# Nanobody design against an Amphi-Trp domain protein

A phenylalanine, flanked by lysines on a β-strand, marks this binding site, which also takes in a neighbouring helical stretch. The target is an Amphi-Trp domain-containing protein from Chloroflexota, possibly just one domain of it, and the binder is a 124-residue nanobody. All structures and binding outcomes here are computational estimates, and none has been measured.

Target sequence: MSTKSELNLKGKSVKDQLLAVEEILKSITKTNSVEILTNEELLVKYIPPKAIEMKIKIKFKYKDDVWRITLERE

Starting nanobody: QVQLQQSGGGLVQAGGSLRLSCAASGRTLSNHSVGWFRQAPGKEREFVGGIIGDYRLTTYADSVRGRFTISRDDAKATVYLQMNSLKPEDTAVYYCATSPSDDGEINLGRFAIWGQGTQVTVSS

Numbering runs sequentially along each chain, without an antibody scheme. Substitutions are always in the nanobody. Each mutant is built on and compared with the baseline, the best design so far.

## 1. Ile52Trp

Ile52, in CDR2, packs against target Phe60. With tryptophan here, the nanobody is predicted to bind more tightly, and this mutant becomes the baseline.

Trp52 keeps the contact, probably offering the ring a broader surface. Nanobody Tyr55 now reaches Phe60 too, and Asp103 gains a backbone hydrogen bond and a salt bridge to target Lys61. Nanobody Thr59 loses its hydrogen bond to the target Lys45 backbone and its contact with Pro48.

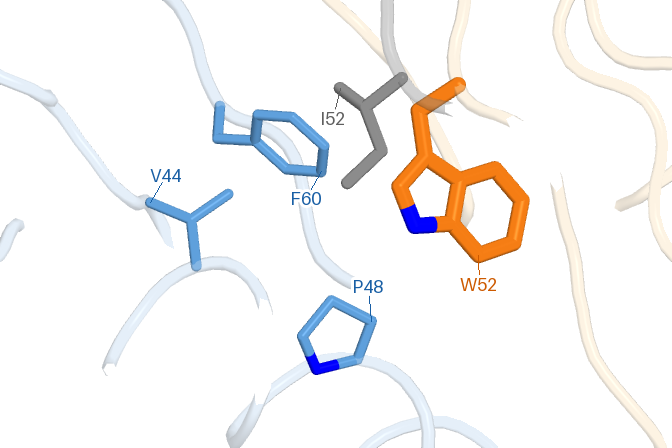
Ile52Trp beside target Val44, Pro48 and Phe60, with the old side chain gray, the new one orange and target residues blue. In every panel, a dashed line is a polar contact in that particular model; the description keeps to bonds found in a majority of the models.

## 2. Asn107Ser and Ala112Asp

In CDR3, Asn107 rests on target Lys59, while Ala112 has no steady target contact. The modelled complex holds together less tightly than the baseline.

Ser107 still touches Lys59 and Asp112 finds no steady partner, so the contacts do not explain the drop.

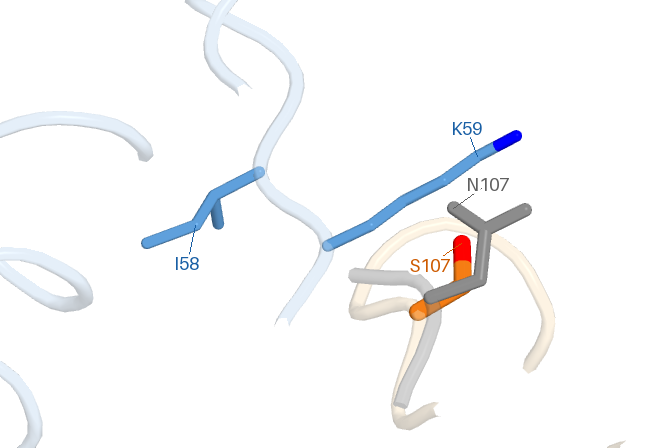
Asn107Ser near target Ile58 and Lys59.

## 3. Tyr55Arg and Asn107Ser

Tyr55, in CDR2, packs on target Phe60, Tyr62 and Trp67 and hydrogen-bonds to the Tyr62 backbone. Asn107 lies against target Lys59. Relative to the baseline, predicted binding deteriorates.

Arg55 forms a salt bridge with target Glu41 but gives up Phe60 and the hydrogen bond, and nanobody Glu105 leaves target Lys61. Tyrosine may suit this aromatic cluster better, although Ser107 could also be responsible.

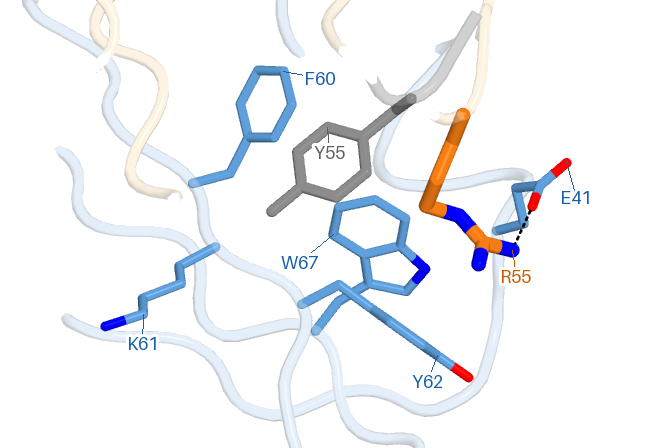
Tyr55Arg among target Glu41, Phe60, Lys61, Tyr62 and Trp67.

## 4. Tyr55Phe and Leu108Ile

Tyr55 loses the hydroxyl it offers the target Tyr62 backbone. Leu108, in CDR3, packs on target Pro48, Ile58 and Phe60 and pairs backbone to backbone with Ile58. The computed result is a far looser binder.

Ile108 keeps those contacts and adds target Ile52. Phe55 loses the hydrogen bond, both it and Trp52 leave target Phe60, and Asp103 releases target Lys61. The hydroxyl may position CDR2, but neither substitution is isolated.

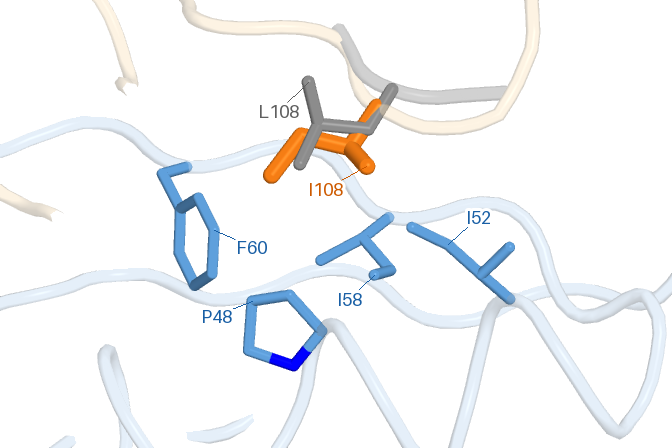
Leu108Ile with target Pro48, Ile52, Ile58 and Phe60.

## 5. Ile106Tyr

Ile106, in CDR3, packs on target Phe60, and their backbones share a hydrogen bond. The tyrosine mutant is predicted to bind less tightly than the baseline.

Both interactions survive, and Thr59 even regains its bond to target Lys45, so the contacts leave the loss unexplained. Isoleucine's β-branched side chain favors an extended backbone, which may help CDR3 pair with the target strand.

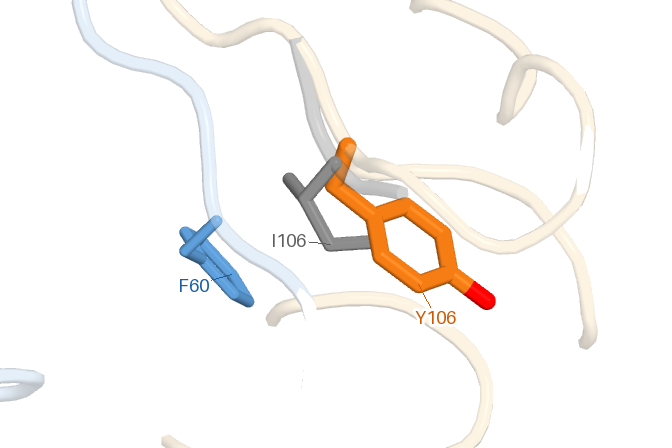
Ile106Tyr against target Phe60.

## 6. Leu57Pro

Leu57, in CDR2, lies on target helix residues Glu41, Val44 and Lys45. With proline, predicted binding deteriorates sharply.

Pro57 touches target Val44 and Trp67 but not Glu41 or Lys45. Tyr55 also leaves target Phe60, and Glu105 leaves target Lys61. Proline is probably too short to cover the helix and may distort the nanobody backbone.

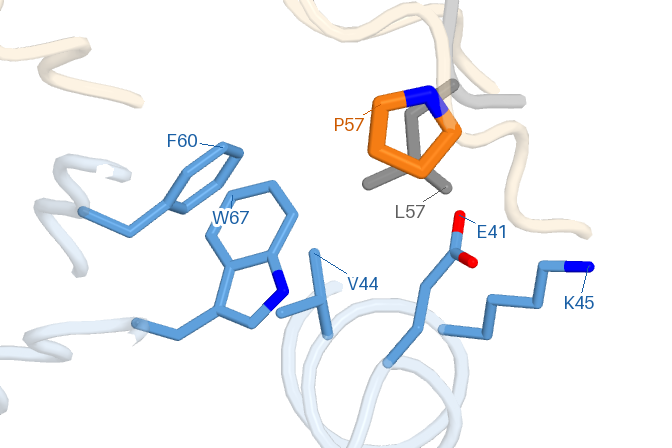
Leu57Pro with target Glu41, Val44, Lys45, Phe60 and Trp67.

## 7. Ile106Tyr and Asn107Asp

These neighbours contact target Phe60 and Lys59, respectively. The mutant is predicted to be much looser than the baseline.

Both contacts persist, and Asp107 makes no salt bridge with the lysine. Since Tyr106 alone costs less, aspartate seems to add a penalty, perhaps from shedding water around an unpaired charge.

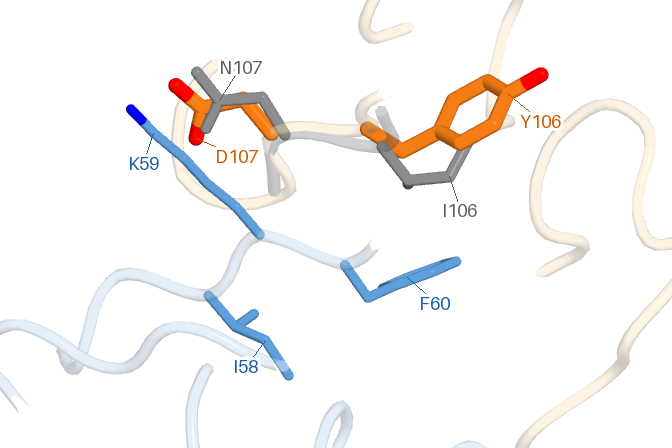
Ile106Tyr and Asn107Asp along target Ile58, Lys59 and Phe60.

## 8. Leu108Gln and Arg110Gly

Leu108 sits among target Pro48, Ile58 and Phe60, while Arg110, also in CDR3, has no steady partner in the baseline. The modelled complex is far less tight.

No reliable binding arrangement emerges, so new contacts cannot be read. A polar amide in a hydrophobic patch is a plausible cause, though glycine could also loosen the loop.

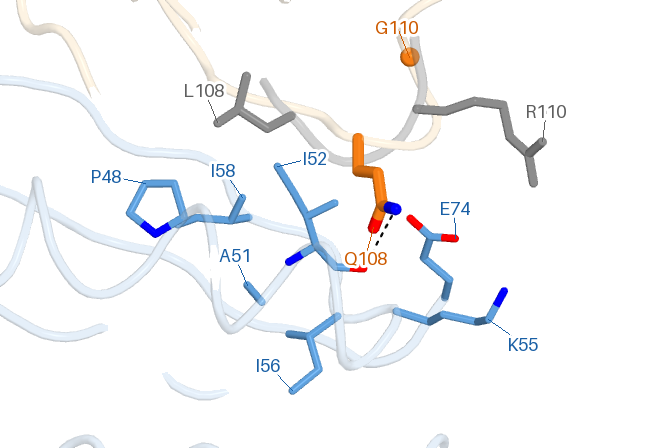
Leu108Gln and Arg110Gly, with target residues including Pro48, Ile52 and Ile58.

## 9. Asn107Ser

Asn107, which packs on target Lys59, now changes alone. Predicted binding declines relative to the baseline.

Serine keeps the contact, leaving the cause unclear. This substitution could by itself account for the losses in mutants 2 and 3, so those say little about Asp112 or Arg55.

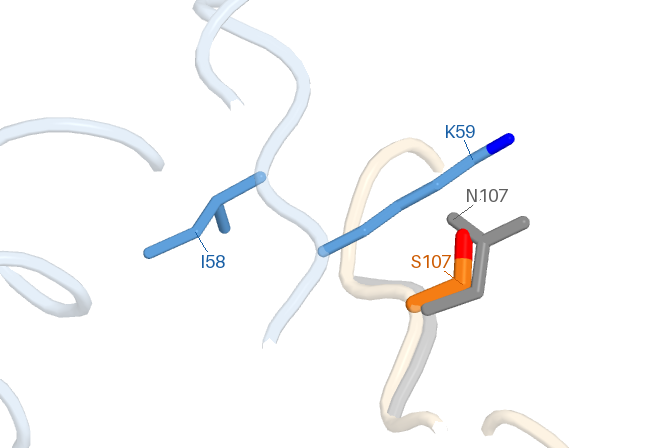
Asn107Ser beside target Ile58 and Lys59.

## 10. Leu108Gln

Leu108 gives up its nonpolar side chain beside target Pro48, Ile58 and Phe60, this time with Arg110 intact. The prediction is a far looser binder.

Again the nanobody has no dependable placement. Glutamine alone is enough for this, which suggests that burying leucine anchors CDR3.

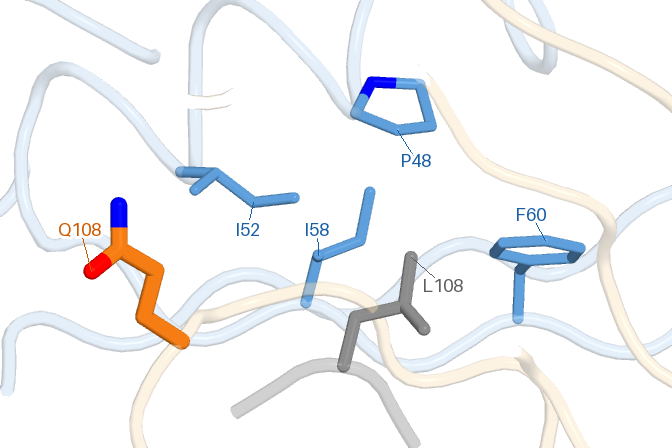
Leu108Gln laid onto the baseline's pose, with target Pro48, Ile52, Ile58 and Phe60.

## 11. Leu57Ile and Gly109Ser

Leu57 covers target Glu41, Val44 and Lys45, while Gly109, in CDR3, only grazes target Lys57 and Ile58. The modelled complex is tighter, and both substitutions enter the baseline.

Ile57 keeps the helix contacts and adds target Trp67, and Ser109 packs on target Lys57. Closer packing at either position may be responsible.

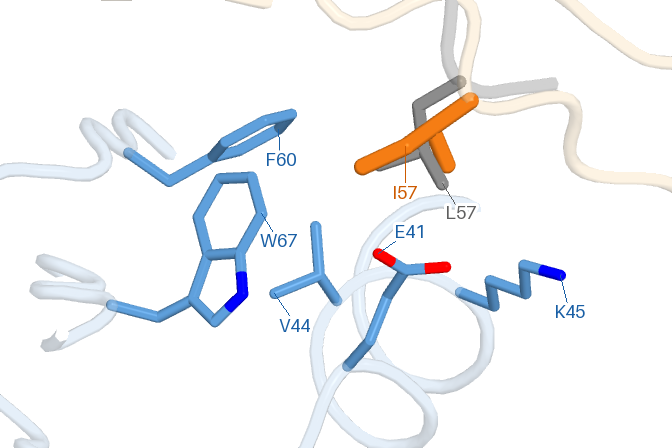
Leu57Ile with target Glu41, Val44, Lys45, Phe60 and Trp67.

## 12. Leu108Gln

In the new baseline, Leu108 touches target Ile52 as well as Pro48, Ile58 and Phe60. With glutamine, predicted binding deteriorates steeply.

Gln108 merely brushes target Ile58 and Lys59, without the backbone hydrogen bond, and both Asp103 and Glu105 lose target Lys61. Removing the hydrophobic anchor appears to unsettle much of CDR3.

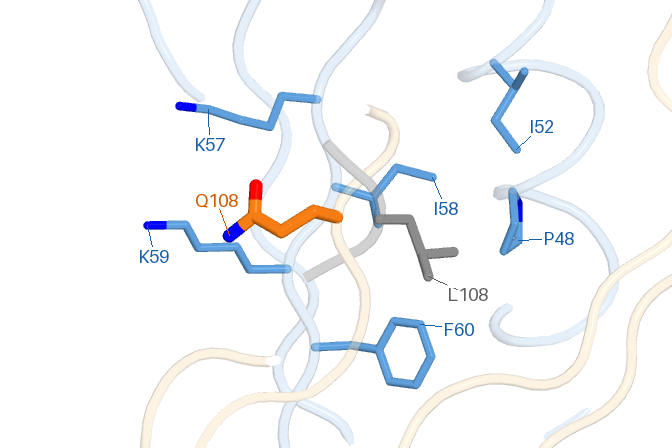
Leu108Gln with target Pro48, Ile52 and Lys57 through Phe60.

## 13. Thr59Ser

Thr59, in CDR2, packs on target Lys45 and Pro49. The serine mutant is predicted to be tighter and becomes the baseline.

Ser59 keeps both contacts and hydrogen-bonds to the Lys45 backbone, a bond threonine makes only in some designs. Without the methyl group, the hydroxyl may reach the helix more easily.

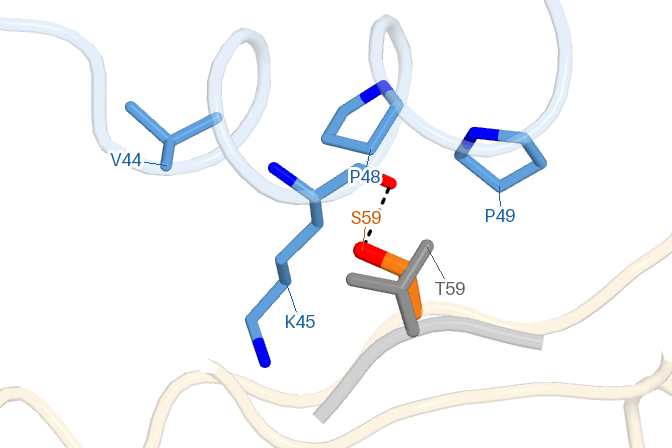
Thr59Ser beside target Val44, Lys45, Pro48 and Pro49.

## 14. Ile57Leu and Ile106Trp

Ile57 spans the target helix and Trp67, and Ile106 lies on target Phe60. The mutant is computed to bind much less tightly than the baseline.

Both positions keep their partners, but Tyr55 loses its hydrogen bond to target Tyr62 and Asp103 its salt bridge to target Lys61. Leu57 serves in earlier baselines, so bulky Trp106 is the likelier cause, though it is not tested alone.

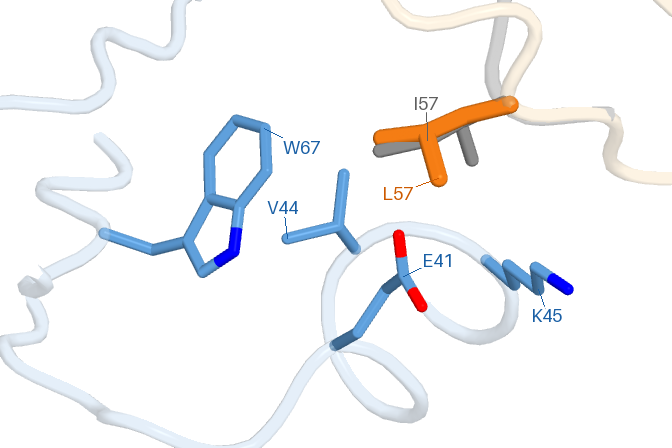
Ile57Leu with target Glu41, Val44, Lys45 and Trp67.

## 15. Ile57Met and Glu105Asp

Ile57 contacts target Glu41, Val44, Lys45 and Trp67, while Glu105, in CDR3, packs on target Lys59 and Lys61. Predicted binding falls far below the baseline.

Met57 retains its partners, but Asp105 scarcely reaches the strand, and Asp103 loses its salt bridge. Aspartate may be too short, although methionine's flexibility could also contribute.

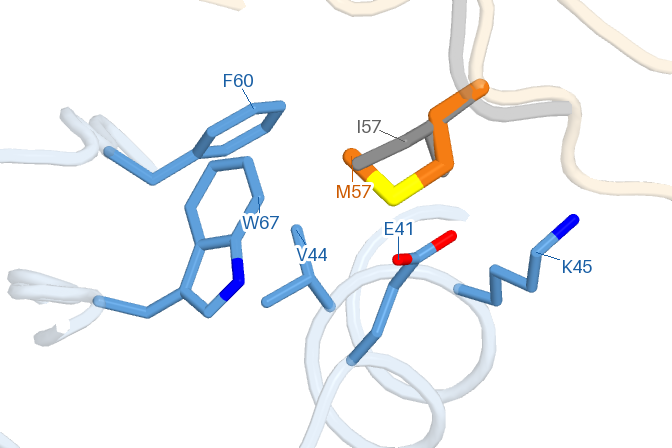
Ile57Met with target Glu41, Val44, Lys45, Phe60 and Trp67.

## 16. Ile106Met

Ile106 meets target Phe60 through both side chain and backbone. The methionine mutant is predicted to be looser than the baseline.

The contacts are unchanged and offer no explanation. As with tyrosine, losing the β-branch may matter.

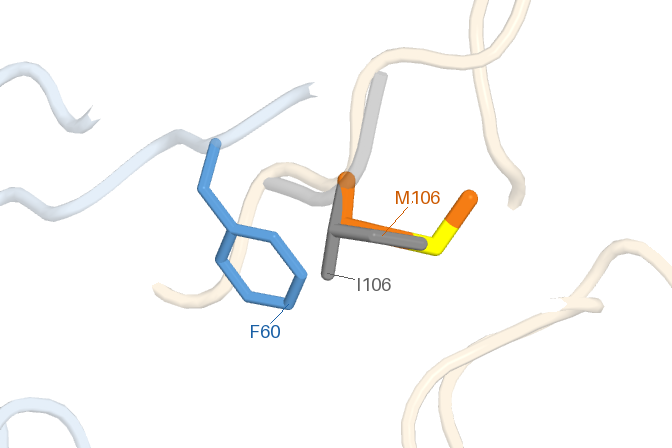
Ile106Met against target Phe60.

## 17. Asp103Gln

Asp103, in CDR3, holds target Lys61 by a backbone hydrogen bond and a salt bridge. The modelled complex is about as tight as the baseline, which stays in place.

Gln103 hardly touches Lys61, while Ser109 gains a hydrogen bond to the target Ile58 backbone. Either that bond compensates or the salt bridge contributes little.

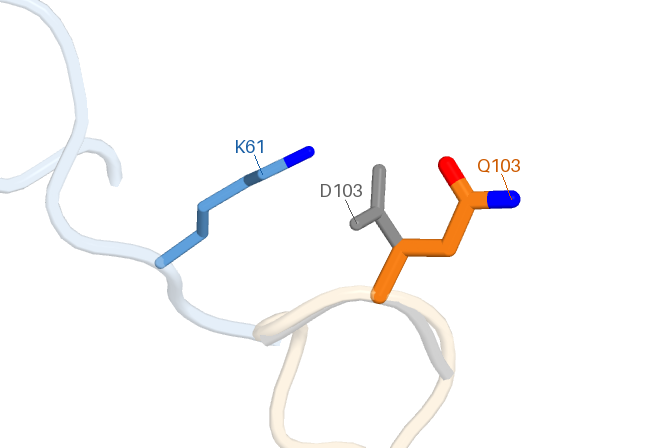
Asp103Gln near target Lys61.

## 18. Asn107Ser

Asn107 still rests on target Lys59 in the current baseline. With serine, predicted binding deteriorates.

Ser107 now touches target Lys57 and hydrogen-bonds to target Glu74. Glu105 moves from target Lys59 to Lys57, Ile106 gains a backbone bond to target Ile58, and Asp103 loses target Lys61. CDR3 appears to slide along the strand, so asparagine may help seat it.

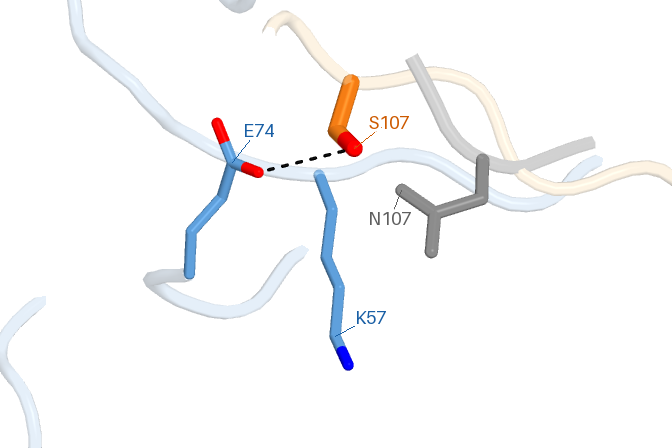
Asn107Ser with target Lys57 and Glu74, the baseline nanobody laid onto the new pose.

## 19. Asp103Trp and Ile106Leu

Asp103 engages target Lys61, and Ile106 engages target Phe60. The prediction is a looser binder than the baseline.

Trp103 keeps the backbone hydrogen bond without the salt bridge, Leu106 keeps its contacts, and Ser109 bonds to the target Ile58 backbone. Since Gln103 is tolerated without the bridge, suspicion falls on Leu106, but tryptophan's bulk cannot be excluded.

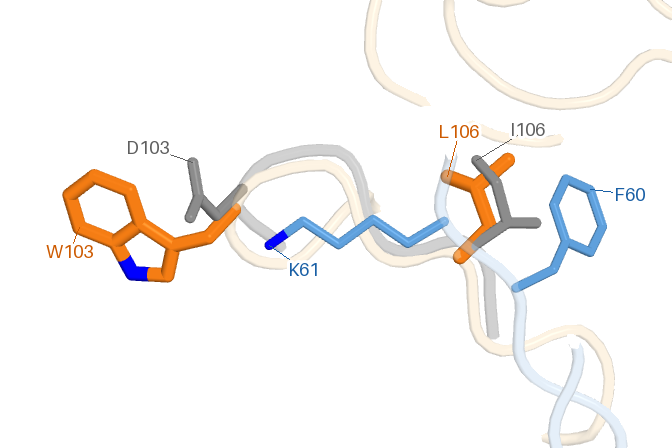
Asp103Trp and Ile106Leu with target Phe60 and Lys61.

## The best design

Mutant 13 is the best overall, carrying Ile52Trp, Leu57Ile, Thr59Ser and Gly109Ser. Its interface is confidently modelled, and it is predicted to bind far better than the starting nanobody.

Final sequence: QVQLQQSGGGLVQAGGSLRLSCAASGRTLSNHSVGWFRQAPGKEREFVGGIWGDYRITSYADSVRGRFTISRDDAKATVYLQMNSLKPEDTAVYYCATSPSDDGEINLSRFAIWGQGTQVTVSS

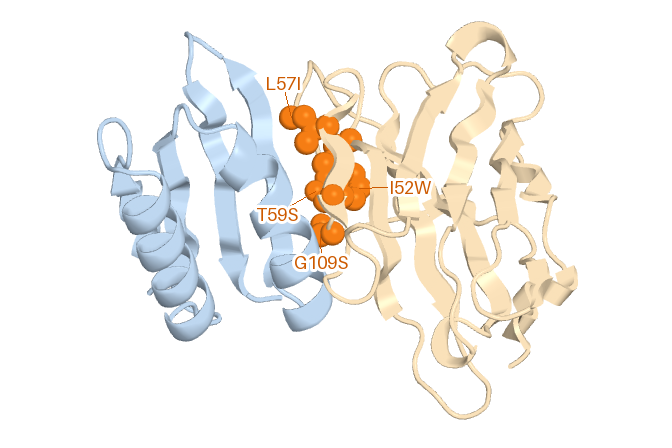
The whole final complex, with the target pale blue, the nanobody pale orange and the substituted side chains as orange spheres.

## What the target wants

The predictions favor a CDR3 that pairs backbone to backbone with target Ile58 and Phe60. Nanobody position 108 calls for a hydrophobic side chain, best supported as leucine, and position 106 for isoleucine. Asn107 and probably the long Glu105 suit the target's strand lysines, while position 103 accepts glutamine in place of aspartate.

In CDR2, they favor tryptophan at 52 against target Phe60, probably tyrosine at 55 for the aromatic cluster, and a small hydroxyl side chain at 59 for the target Lys45 backbone. Aliphatic Ile57 fits between the target helix and Trp67, though its predicted gain cannot be separated from that of Ser109. Framework Phe47 packs on target Pro49 and Ile52, and framework Asp62 pairs with target Lys50, but neither is varied here.

The predictions argue against glutamine at 108, proline at 57, serine or aspartate at 107, and aromatic or flexible replacements at 106, even where the same target residues stay in contact.